# Design review: a nanobody against a Kribbella polyketide cyclase

Target, a polyketide cyclase from Kribbella: MTAHQTFTVRHVLEVPPAQVFWAFADPAAKAAWSLGPADWKPHYELDLRVGGHEIFSGGPPGGEVHTIEARYLDVVADERIIYAYDVRVDDTRAVAALATIQFTPTPPGTTITWTEQAAFLHDGDHSLFQRHLRNVVRSLARYLAPA

Starting nanobody, numbered sequentially along the chain: QVQLQESGGGLVQAGGSLRLSCAASGNTSGIDYMGWYRQAPGKERELVASIFSDGSTNYADSVKGRFTISRDNAKNTVYLQMNSLKPEDTAVYYCAALTPSEIDTPFAFTRTLPYWGQGTQVTVSS

Modelled complex:
């Protein structure tokens, strides 16, 4: 059964927009705050540019393998990232989505606005998707927190 | 390591009410998400209602206004109050749970949930 939902998370980050954007653009930075546990043995590729791709695959040892394939549609340095992606669990597509991420200066920091427009191709509890998005933004905030 | 035990199912006439309980035992200090799912004969298991430790809830459209989920964190128990029951609500009702670490992992929203109860039958006669 297919369900469609839109979720937005807004959060104030304590660093300027260029540093927030760097956390998405630098492969080592993006991996540090966005990937799961190391024992999931993730495969990760990142090419943050229009027409570029992001590929993740991984999962708990002995469990289901999750694969994200994303294509970047719009990238404006320090301002905006838009990408389309799907999530597959083993060989079955579970989610197809558009993500829009905006960085608005709120000196001395940045307000990030992260919107997901998702089609769910499974009958699970889609409120877990929204909780996950909030947790991802919190992870980014912890990563960027001043020393 | 978490065990879930449902109770409160039974036979009830349409328009009636039932209250389901799901008690968690084992390592329950880490349970964040608890949810009720149901499976009618010949159908896939579907979400009914869910609740997070912060009290936020979600309901299937088919039960909004009729069912209420609540939890007692001190007892590690979730409740489903089912009012204005219809024959279409006839199903086996299952409780499911996630720990905070399992919610925080990537893709928790696409994973098979790790903890399930054995189910309790609800039958609504016309």
């Amino acid at each position: 059964m297919t369900a469609h939902q839109t979720f937005t998370v807004r959060h104030v980050l304590e660093v300027p927009p260029a540093q927030v954007f760097w956390a998405f653009a630098d492969p080592a930075a993006k991996a540090a705050w966005s990937l799961g546990p190391a024992d999931w043995k993730p495969h990760y590729e990142l090419d943050l540019r229009v027409g570029g791709h992001e590929i993740f695959s991984g999962g708990p040892p002995g469990g289901e393998v999750h694969t994200i394939e994303a294509r970047y549609l719009d990238v404006v340095a320090d301002e905006r990232i838009i990408y389309a992606y799907d999530v597959r669990v083993d060989d079955t597509r579970a989610v197809a989505a558009l993500a829009t991420i905006q960085f608005t200066p709120t000196p001395p920091g940045t307000t990030i606005t992260w919107t997901e427009q998702a089609a769910f191709l499974h009958d699970g509890d889609h409120s877990l998707f929204q909780r996950h998005l909030r947790n991802v933004v919190r992870s980014l905030a912890r990563y960027l927190a001043p020393a | 390591q978490v065990q879930l035990q449902e109770s409160g199912g039974g036979l009830v006439q349409a328009g009636g009410s039932l209250r389901l309980s799901c008690a968690a035992s084992g390592n329950t200090s880490g349970i964040d998400y608890m949810g009720w799912y149901r499976q009618a004969p010949g159908k896939e298991r579907e979400l009914v209602a869910s609740i997070f430790s912060d009290g936020s809830t979600n309901y299937a459209d088919s039960v909004k206004g009729r069912f209420t989920i609540s939890r007692d964190n001190a007892k590690n128990t979730v409740y489903l109050q089912m009012n204005s029951l219809k024959p279409e609500d006839t199903a086996v009702y299952y409780c499911a749970a996630l720990t905070p670490s399992e919610i925080d992992t990537p893709f928790a929203f696409t994973r098979t949930l790790p903890y399930w109860g054995q189910g309790t039958q609800v039958t609504v006669s016309s």

Every structure and binding outcome here was computed rather than measured.

## 1. Positions 54 and 56

The first variant changed the binder's Asp54 to Asn and Ser56 to Arg, both in CDR2. Asp54 had formed a salt bridge with target Arg131, which Ser56 only grazed. Upon these changes, the predicted complex formed far less readily. No reliable pose emerged, and the starting sequence remained the working design. Removing a negative charge and adding a positive one beside Arg131 probably turned attraction into repulsion.

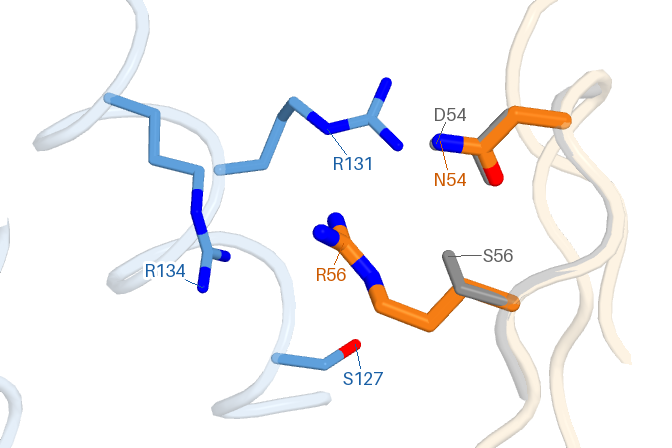
Asp54 to Asn and Ser56 to Arg near target Ser127, Arg131 and Arg134, with old side chains gray, new ones orange and target residues blue. Here and below, any dashes link polar atoms that lie close in one sampled model; a bond that most other predictions lack is treated as absent in the text.

## 2. Positions 33 and 107

Next came Tyr33 to Ala in CDR1 and Phe107 to Ile in CDR3. Tyr33 had hydrogen-bonded to target Asp125 and packed against it and Leu128; Phe107 had rested on target Phe56, His66 and Ile68. The predicted result was a large loss of binding. The model could not place the binder confidently, perhaps because two aromatic surfaces disappeared together.

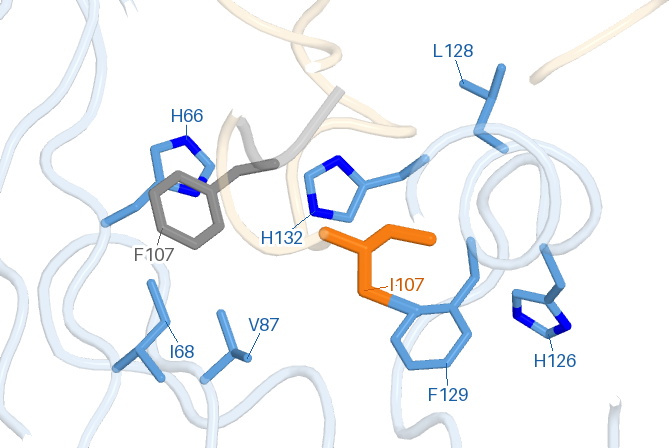
Phe107 to Ile near target His66, Ile68 and Phe129.

## 3. Positions 50 and 103

This variant combined Ser50 to Lys in CDR2 with Ile103 to Tyr in CDR3. Ser50 had hydrogen-bonded to target Asp125, and Ile103 had leaned on target Arg131. In the model, this looked like a major downgrade, with no dependable pose. Lysine complements aspartate in charge, but either larger side chain may have lacked room.

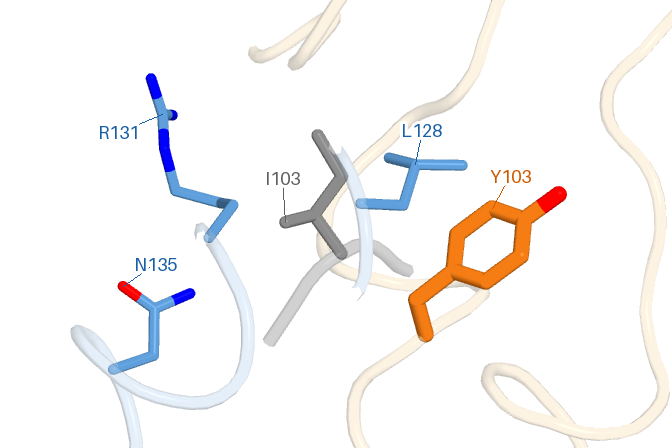
Ile103 to Tyr near target Leu128, Arg131 and Asn135.

## 4. Positions 33 and 52

Tyr33 to Pro accompanied Phe52 to His in CDR2. Tyr33 had held target Asp125 and Leu128, while Phe52 had covered target Ser127, Leu128 and Arg131. With both changes, the complex was expected to form much less readily. Its pose was uncertain, possibly because both changes removed hydrophobic cover from Leu128 and proline also constrained the backbone.

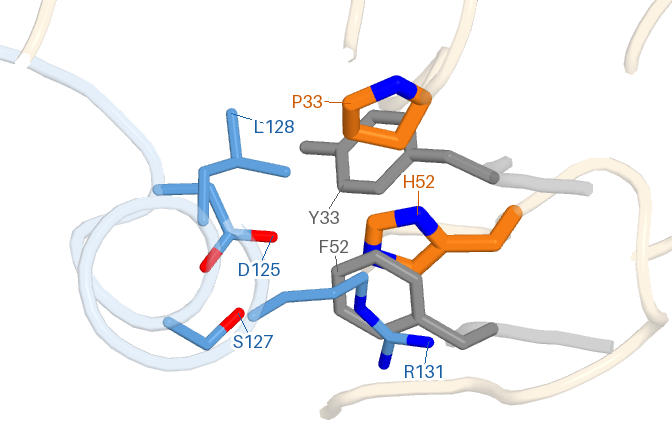
Tyr33 to Pro and Phe52 to His near target Asp125, Ser127, Leu128 and Arg131.

## 5. Positions 33 and 109

Tyr33 to Val was paired with Phe109 to Leu in CDR3. Tyr33 had engaged target Asp125 and Leu128, and Phe109 had nestled among target Val95, Leu128, Phe129 and His132. The variant was predicted to bind far worse and had no credible pose. Both replacements were hydrophobic but smaller, suggesting that shape or Tyr33's hydroxyl mattered too.

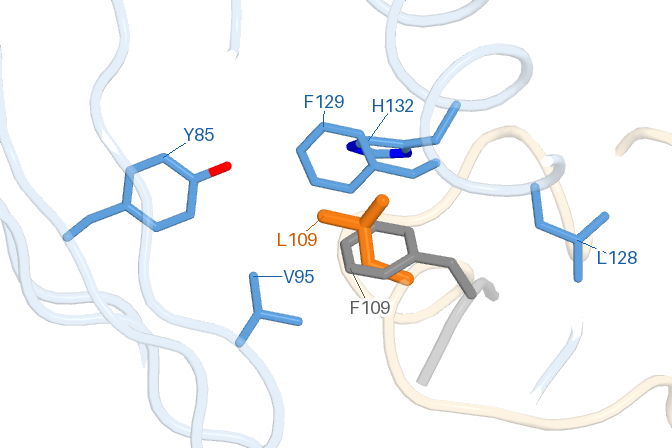
Phe109 to Leu near target Val95, Leu128, Phe129 and His132.

## 6. Positions 104 and 110

Two CDR3 changes followed, Asp104 to Trp and Thr110 to Tyr. Asp104 had hydrogen-bonded to target Asn135; Thr110 had bonded to target His66 and touched Ala94. The computed effect was inconsequential, so the working design stayed.

In a shifted pose, Trp104 lay against target Gly36, Pro37 and Val136 and made a backbone hydrogen bond to His132, while Tyr110 made only glancing contact. The binder's Phe107 and Phe109 lost some packing, which may have cancelled the gains.

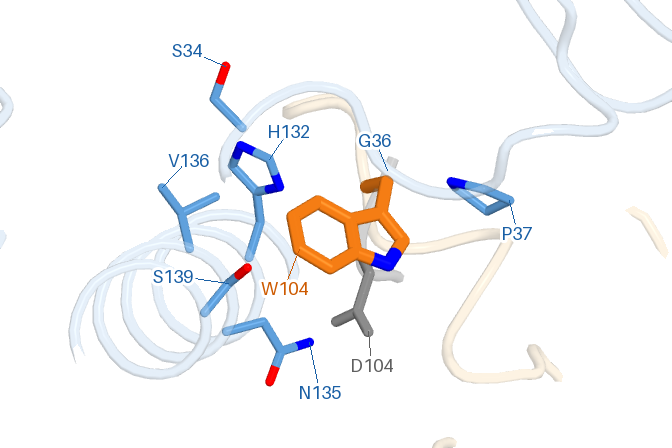
Asp104 to Trp near target Gly36, Pro37, His132 and Val136.

## 7. Positions 56 and 106

This variant made Ser56 to Glu in CDR2 and Pro106 to Gly in CDR3. Ser56 had skimmed target Arg131, and Pro106 had packed against target Gly36 and Trp40. Upon these changes, the modelled complex formed more readily, and this became the working design.

Glu56 formed salt bridges with target Arg131 and Arg134, a plausible benefit on this basic helix. Gly106 made little contact but may have let CDR3 resettle: the binder's Ile103 reached target His132 and Thr105 gained a backbone hydrogen bond to His66, although Phe107 lost its earlier packing. Neither change was tested alone.

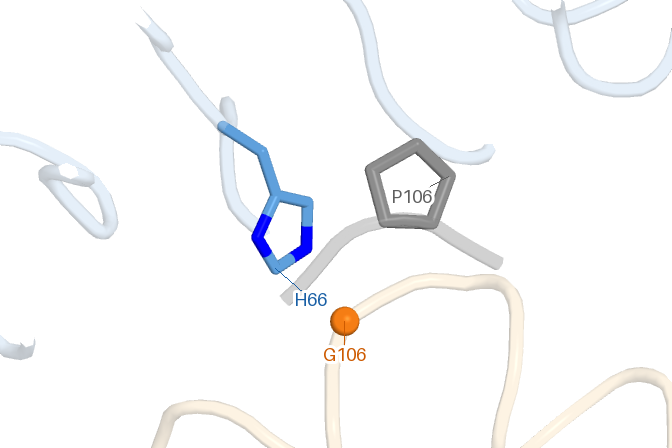
Pro106 to Gly beside target His66.

## 8. Positions 58 and 109

Asn58 to Lys in CDR2 came with Phe109 to Ser. Asn58 had hydrogen-bonded to target Asp125 and touched Ser127; Phe109 had sat among target Val87, Val95, Phe129 and His132. The model indicated a severe loss of binding. The pose moved, and Lys58 formed a salt bridge with Asp125, but Ser109 held no lasting contact. The new charge pair probably could not repay emptying a hydrophobic pocket.

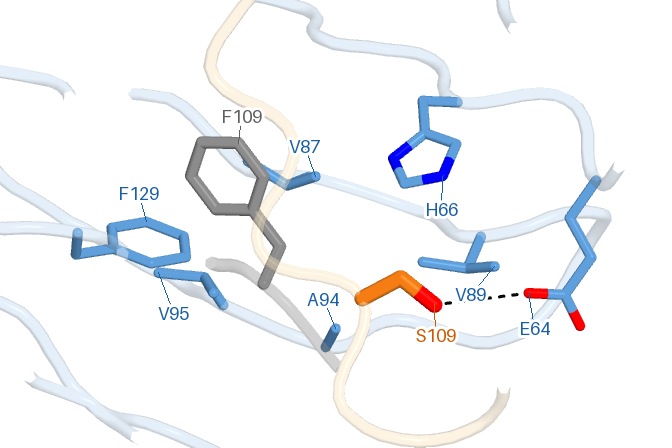
Phe109 to Ser near target Val87, Val95 and Phe129.

## 9. Positions 52 and 105

The changes were Phe52 to Trp and, in CDR3, Thr105 to Arg. Phe52 had covered target Ser127, Leu128 and Arg131, while Thr105 had touched target Trp40 and bonded through the backbone to His66. Computationally, this looked like a downgrade.

Trp52 hydrogen-bonded to Ser127 and kept the other two contacts; Arg105 retained only Trp40. The binder's Asp32 also lost its salt bridge with Arg131, so the extra bulk may have displaced neighbors.

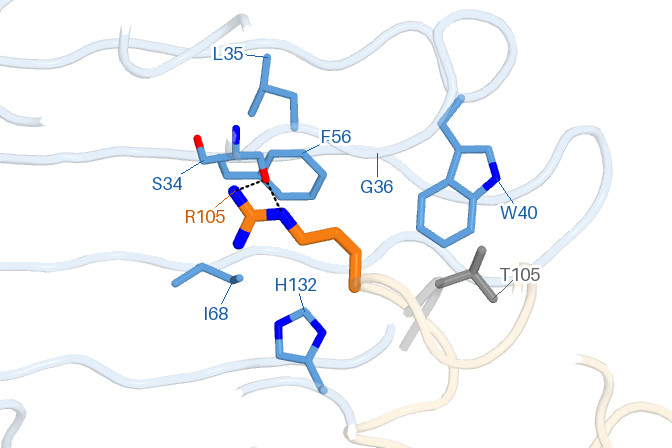
Thr105 to Arg near target Gly36, Trp40 and His132.

## 10. Positions 50 and 111

Ser50 to Ala was combined with Arg111 to Leu in CDR3. Ser50 had hydrogen-bonded to target Asp125, and Arg111 had brushed the target's His122–Gly124 loop. So changed, the binder was expected to form its complex far less readily.

Ala50 lost the bond, while Leu111 packed against target Val87, Val89, Ala94 and Val95 in an altered pose. The binder's Leu98 and Ile103 left target Leu128, so the new packing apparently came at the expense of established contacts.

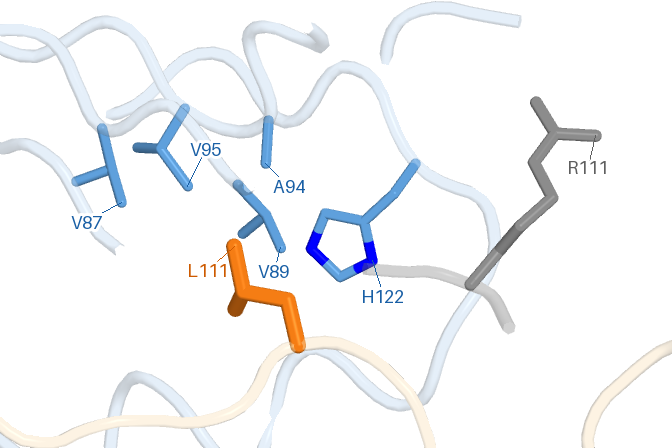
Arg111 to Leu near target Val87, Val89, Ala94 and Val95.

## 11. Positions 33 and 52

This variant carried Tyr33 to Trp and Phe52 to Met. The original rings had both touched target Leu128, with Tyr33 also bonding to Asp125 and Phe52 meeting Ser127 and Arg131. The variant was predicted to bind much worse. Yet Trp33 kept tyrosine's contacts and Met52 lost only Ser127, while the binder's Thr105 gave up its bond to target His66. These modest differences did not explain so large a drop.

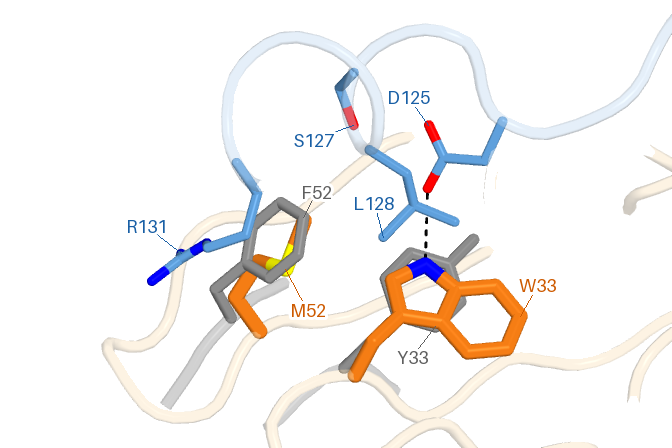
Tyr33 to Trp and Phe52 to Met near target Asp125, Ser127, Leu128 and Arg131.

## 12. Positions 52 and 110

Phe52 to His returned, now with Thr110 to Glu. Phe52 had packed against target Ser127, Leu128 and Arg131, whereas Thr110 had only skirted target Val89 and His122. The computed verdict was detrimental.

The binder repositioned, with His52 hydrogen-bonding to Ser127 but leaving Leu128, and Glu110 finding no stable partner. Its Leu98 also left Leu128, and Glu56 lost its bridge to Arg131. A polar ring may have covered the leucine poorly.

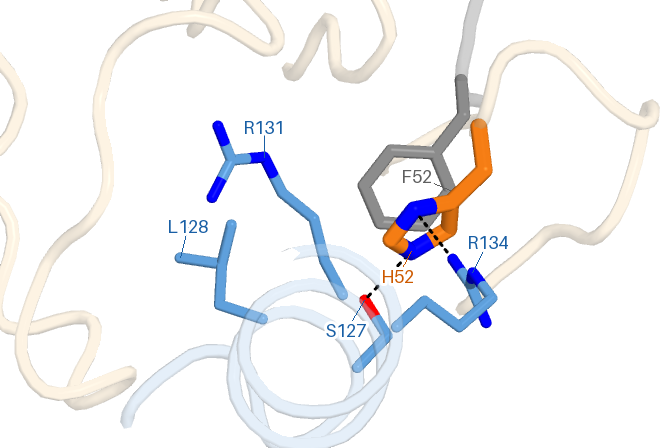
Phe52 to His near target Ser127, Leu128 and Arg131.

## 13. Positions 33 and 111

Tyr33 to Pro was paired with Arg111 to Gly. Tyr33 had gripped target Asp125 and Leu128, and Arg111 had lightly touched the target's His122–Gly124 loop. Upon these changes, the predicted complex formed far less readily. As in variant 4, which also carried Pro33, no trustworthy pose emerged. That cast suspicion on the proline without clearing the glycine.

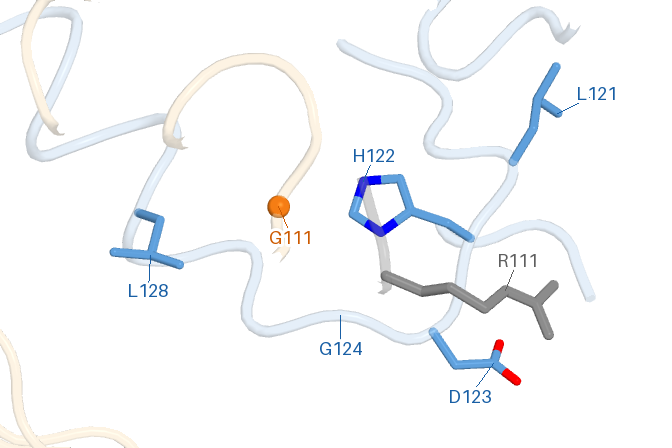
Arg111 to Gly near target His122, Asp123 and Gly124.

## 14. Positions 101 and 112

Ser101 to Lys and Thr112 to Asn altered two CDR3 residues that had no persistent target contact in the working design. The predicted result was improved binding, and both changes were carried forward.

Asn112 hydrogen-bonded to target Glu64, perhaps helped by its longer reach, while Lys101 found no regular partner. The binder's Phe107 gained packing against target Trp40 and Pro60, and Ile103 gained a backbone hydrogen bond to His132, though Thr105 lost its bond to His66. The benefit may have been partly indirect.

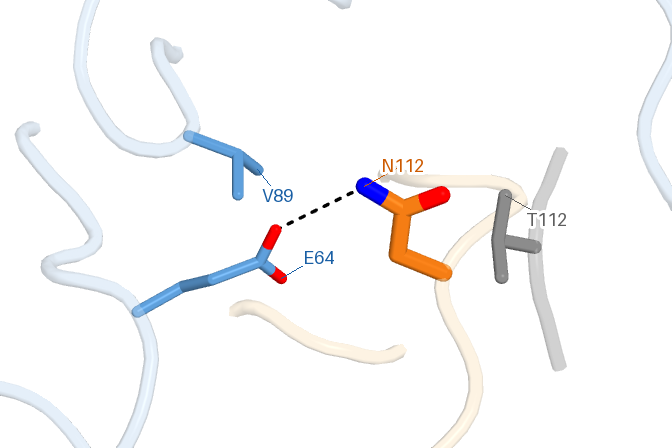
Thr112 to Asn near target Glu64 and Val89.

## 15. Positions 33 and 106

Tyr33 to Phe came with Gly106 to Arg. Tyr33 had hydrogen-bonded to target Asp125 and packed against it and Leu128; Gly106 had grazed target Trp40 and His66. The modelled variant looked like a steep downgrade.

Phe33 kept the packing but lacked the hydroxyl for the bond. Arg106 reached target Ile68, while the binder's Ala108 lost its backbone-to-backbone hydrogen bond with target Phe129. Either lost bond could have contributed.

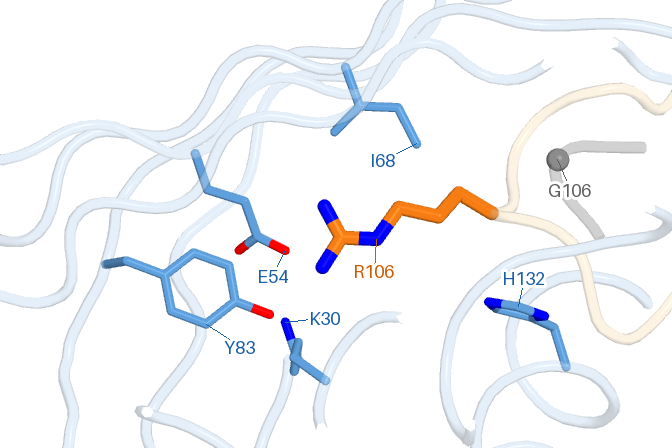
Gly106 to Arg near target Glu54, Ile68 and His132.

## 16. Positions 104 and 105

This variant made Asp104 to Asn and Thr105 to Gly. Asp104 had hydrogen-bonded to target Asn135, and Thr105 had rested on target Pro37 and Trp40. With these changes, the complex was expected to form more readily, and both were kept.

Asn104 preserved the Asn135 bond and added a backbone one to target His132. Gly105 made little contact, but the binder's Lys101 now touched Pro37 and formed a salt bridge with target Asp39. A smaller, more flexible residue may have let the loop settle closer.

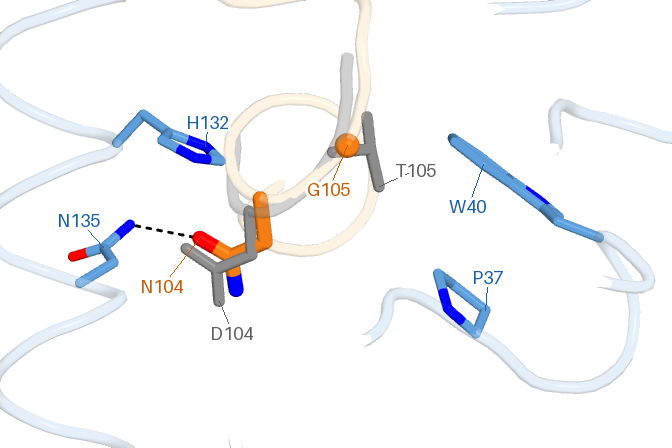
Asp104 to Asn and Thr105 to Gly near target Pro37, Trp40, His132 and Asn135.

## The resulting design

Variant 16 was the best overall, with a confidently modelled interface and far better predicted binding than the start. It carried Ser56 to Glu, Ser101 to Lys, Asp104 to Asn, Thr105 to Gly, Pro106 to Gly and Thr112 to Asn.

Final sequence: QVQLQESGGGLVQAGGSLRLSCAASGNTSGIDYMGWYRQAPGKERELVASIFSDGETNYADSVKGRFTISRDNAKNTVYLQMNSLKPEDTAVYYCAALTPKEINGGFAFTRNLPYWGQGTQVTVSS

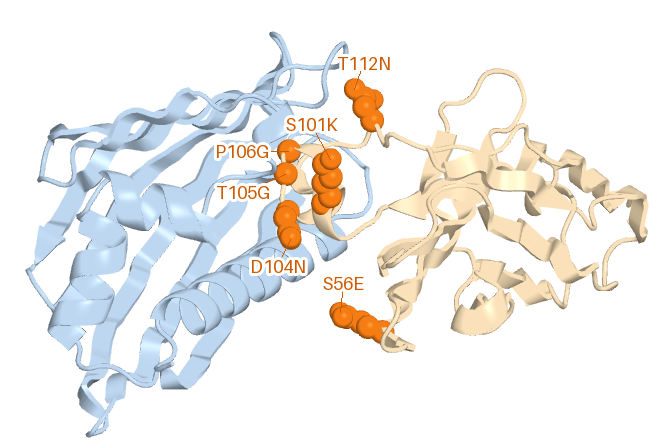
The final complex, with the target pale blue, the binder pale orange and changed side chains as orange spheres.

## What the predictions favored

Because changes came in pairs, these preferences remained inferences. The predictions favored surrounding target Asp125 with the binder's hydrogen-bond donors Tyr33, Ser50 and Asn58, and covering target Leu128 with Tyr33, Phe52, Leu98 and Ile103. Acidic binder residues at 32, 54 and 56 suited target Arg131, with Glu56 also reaching Arg134.

In CDR3, they favored Phe109 among target Val87, Val95, Phe129 and His132, and Phe107 against target Trp40, Pro60 and His66. Glycines at 105 and 106 accompanied the best fit, as did Lys101, Asn104 and Asn112 facing target Asp39, Asn135 and Glu64, respectively.

Every variant replacing the binder's Tyr33, Ser50, Phe52 or Phe109 fared worse in prediction, even with similar side chains. The predictions also argued against positive charge facing target Arg131, arginine at binder positions 105 or 106, and new contacts gained at the cost of packing on target Leu128.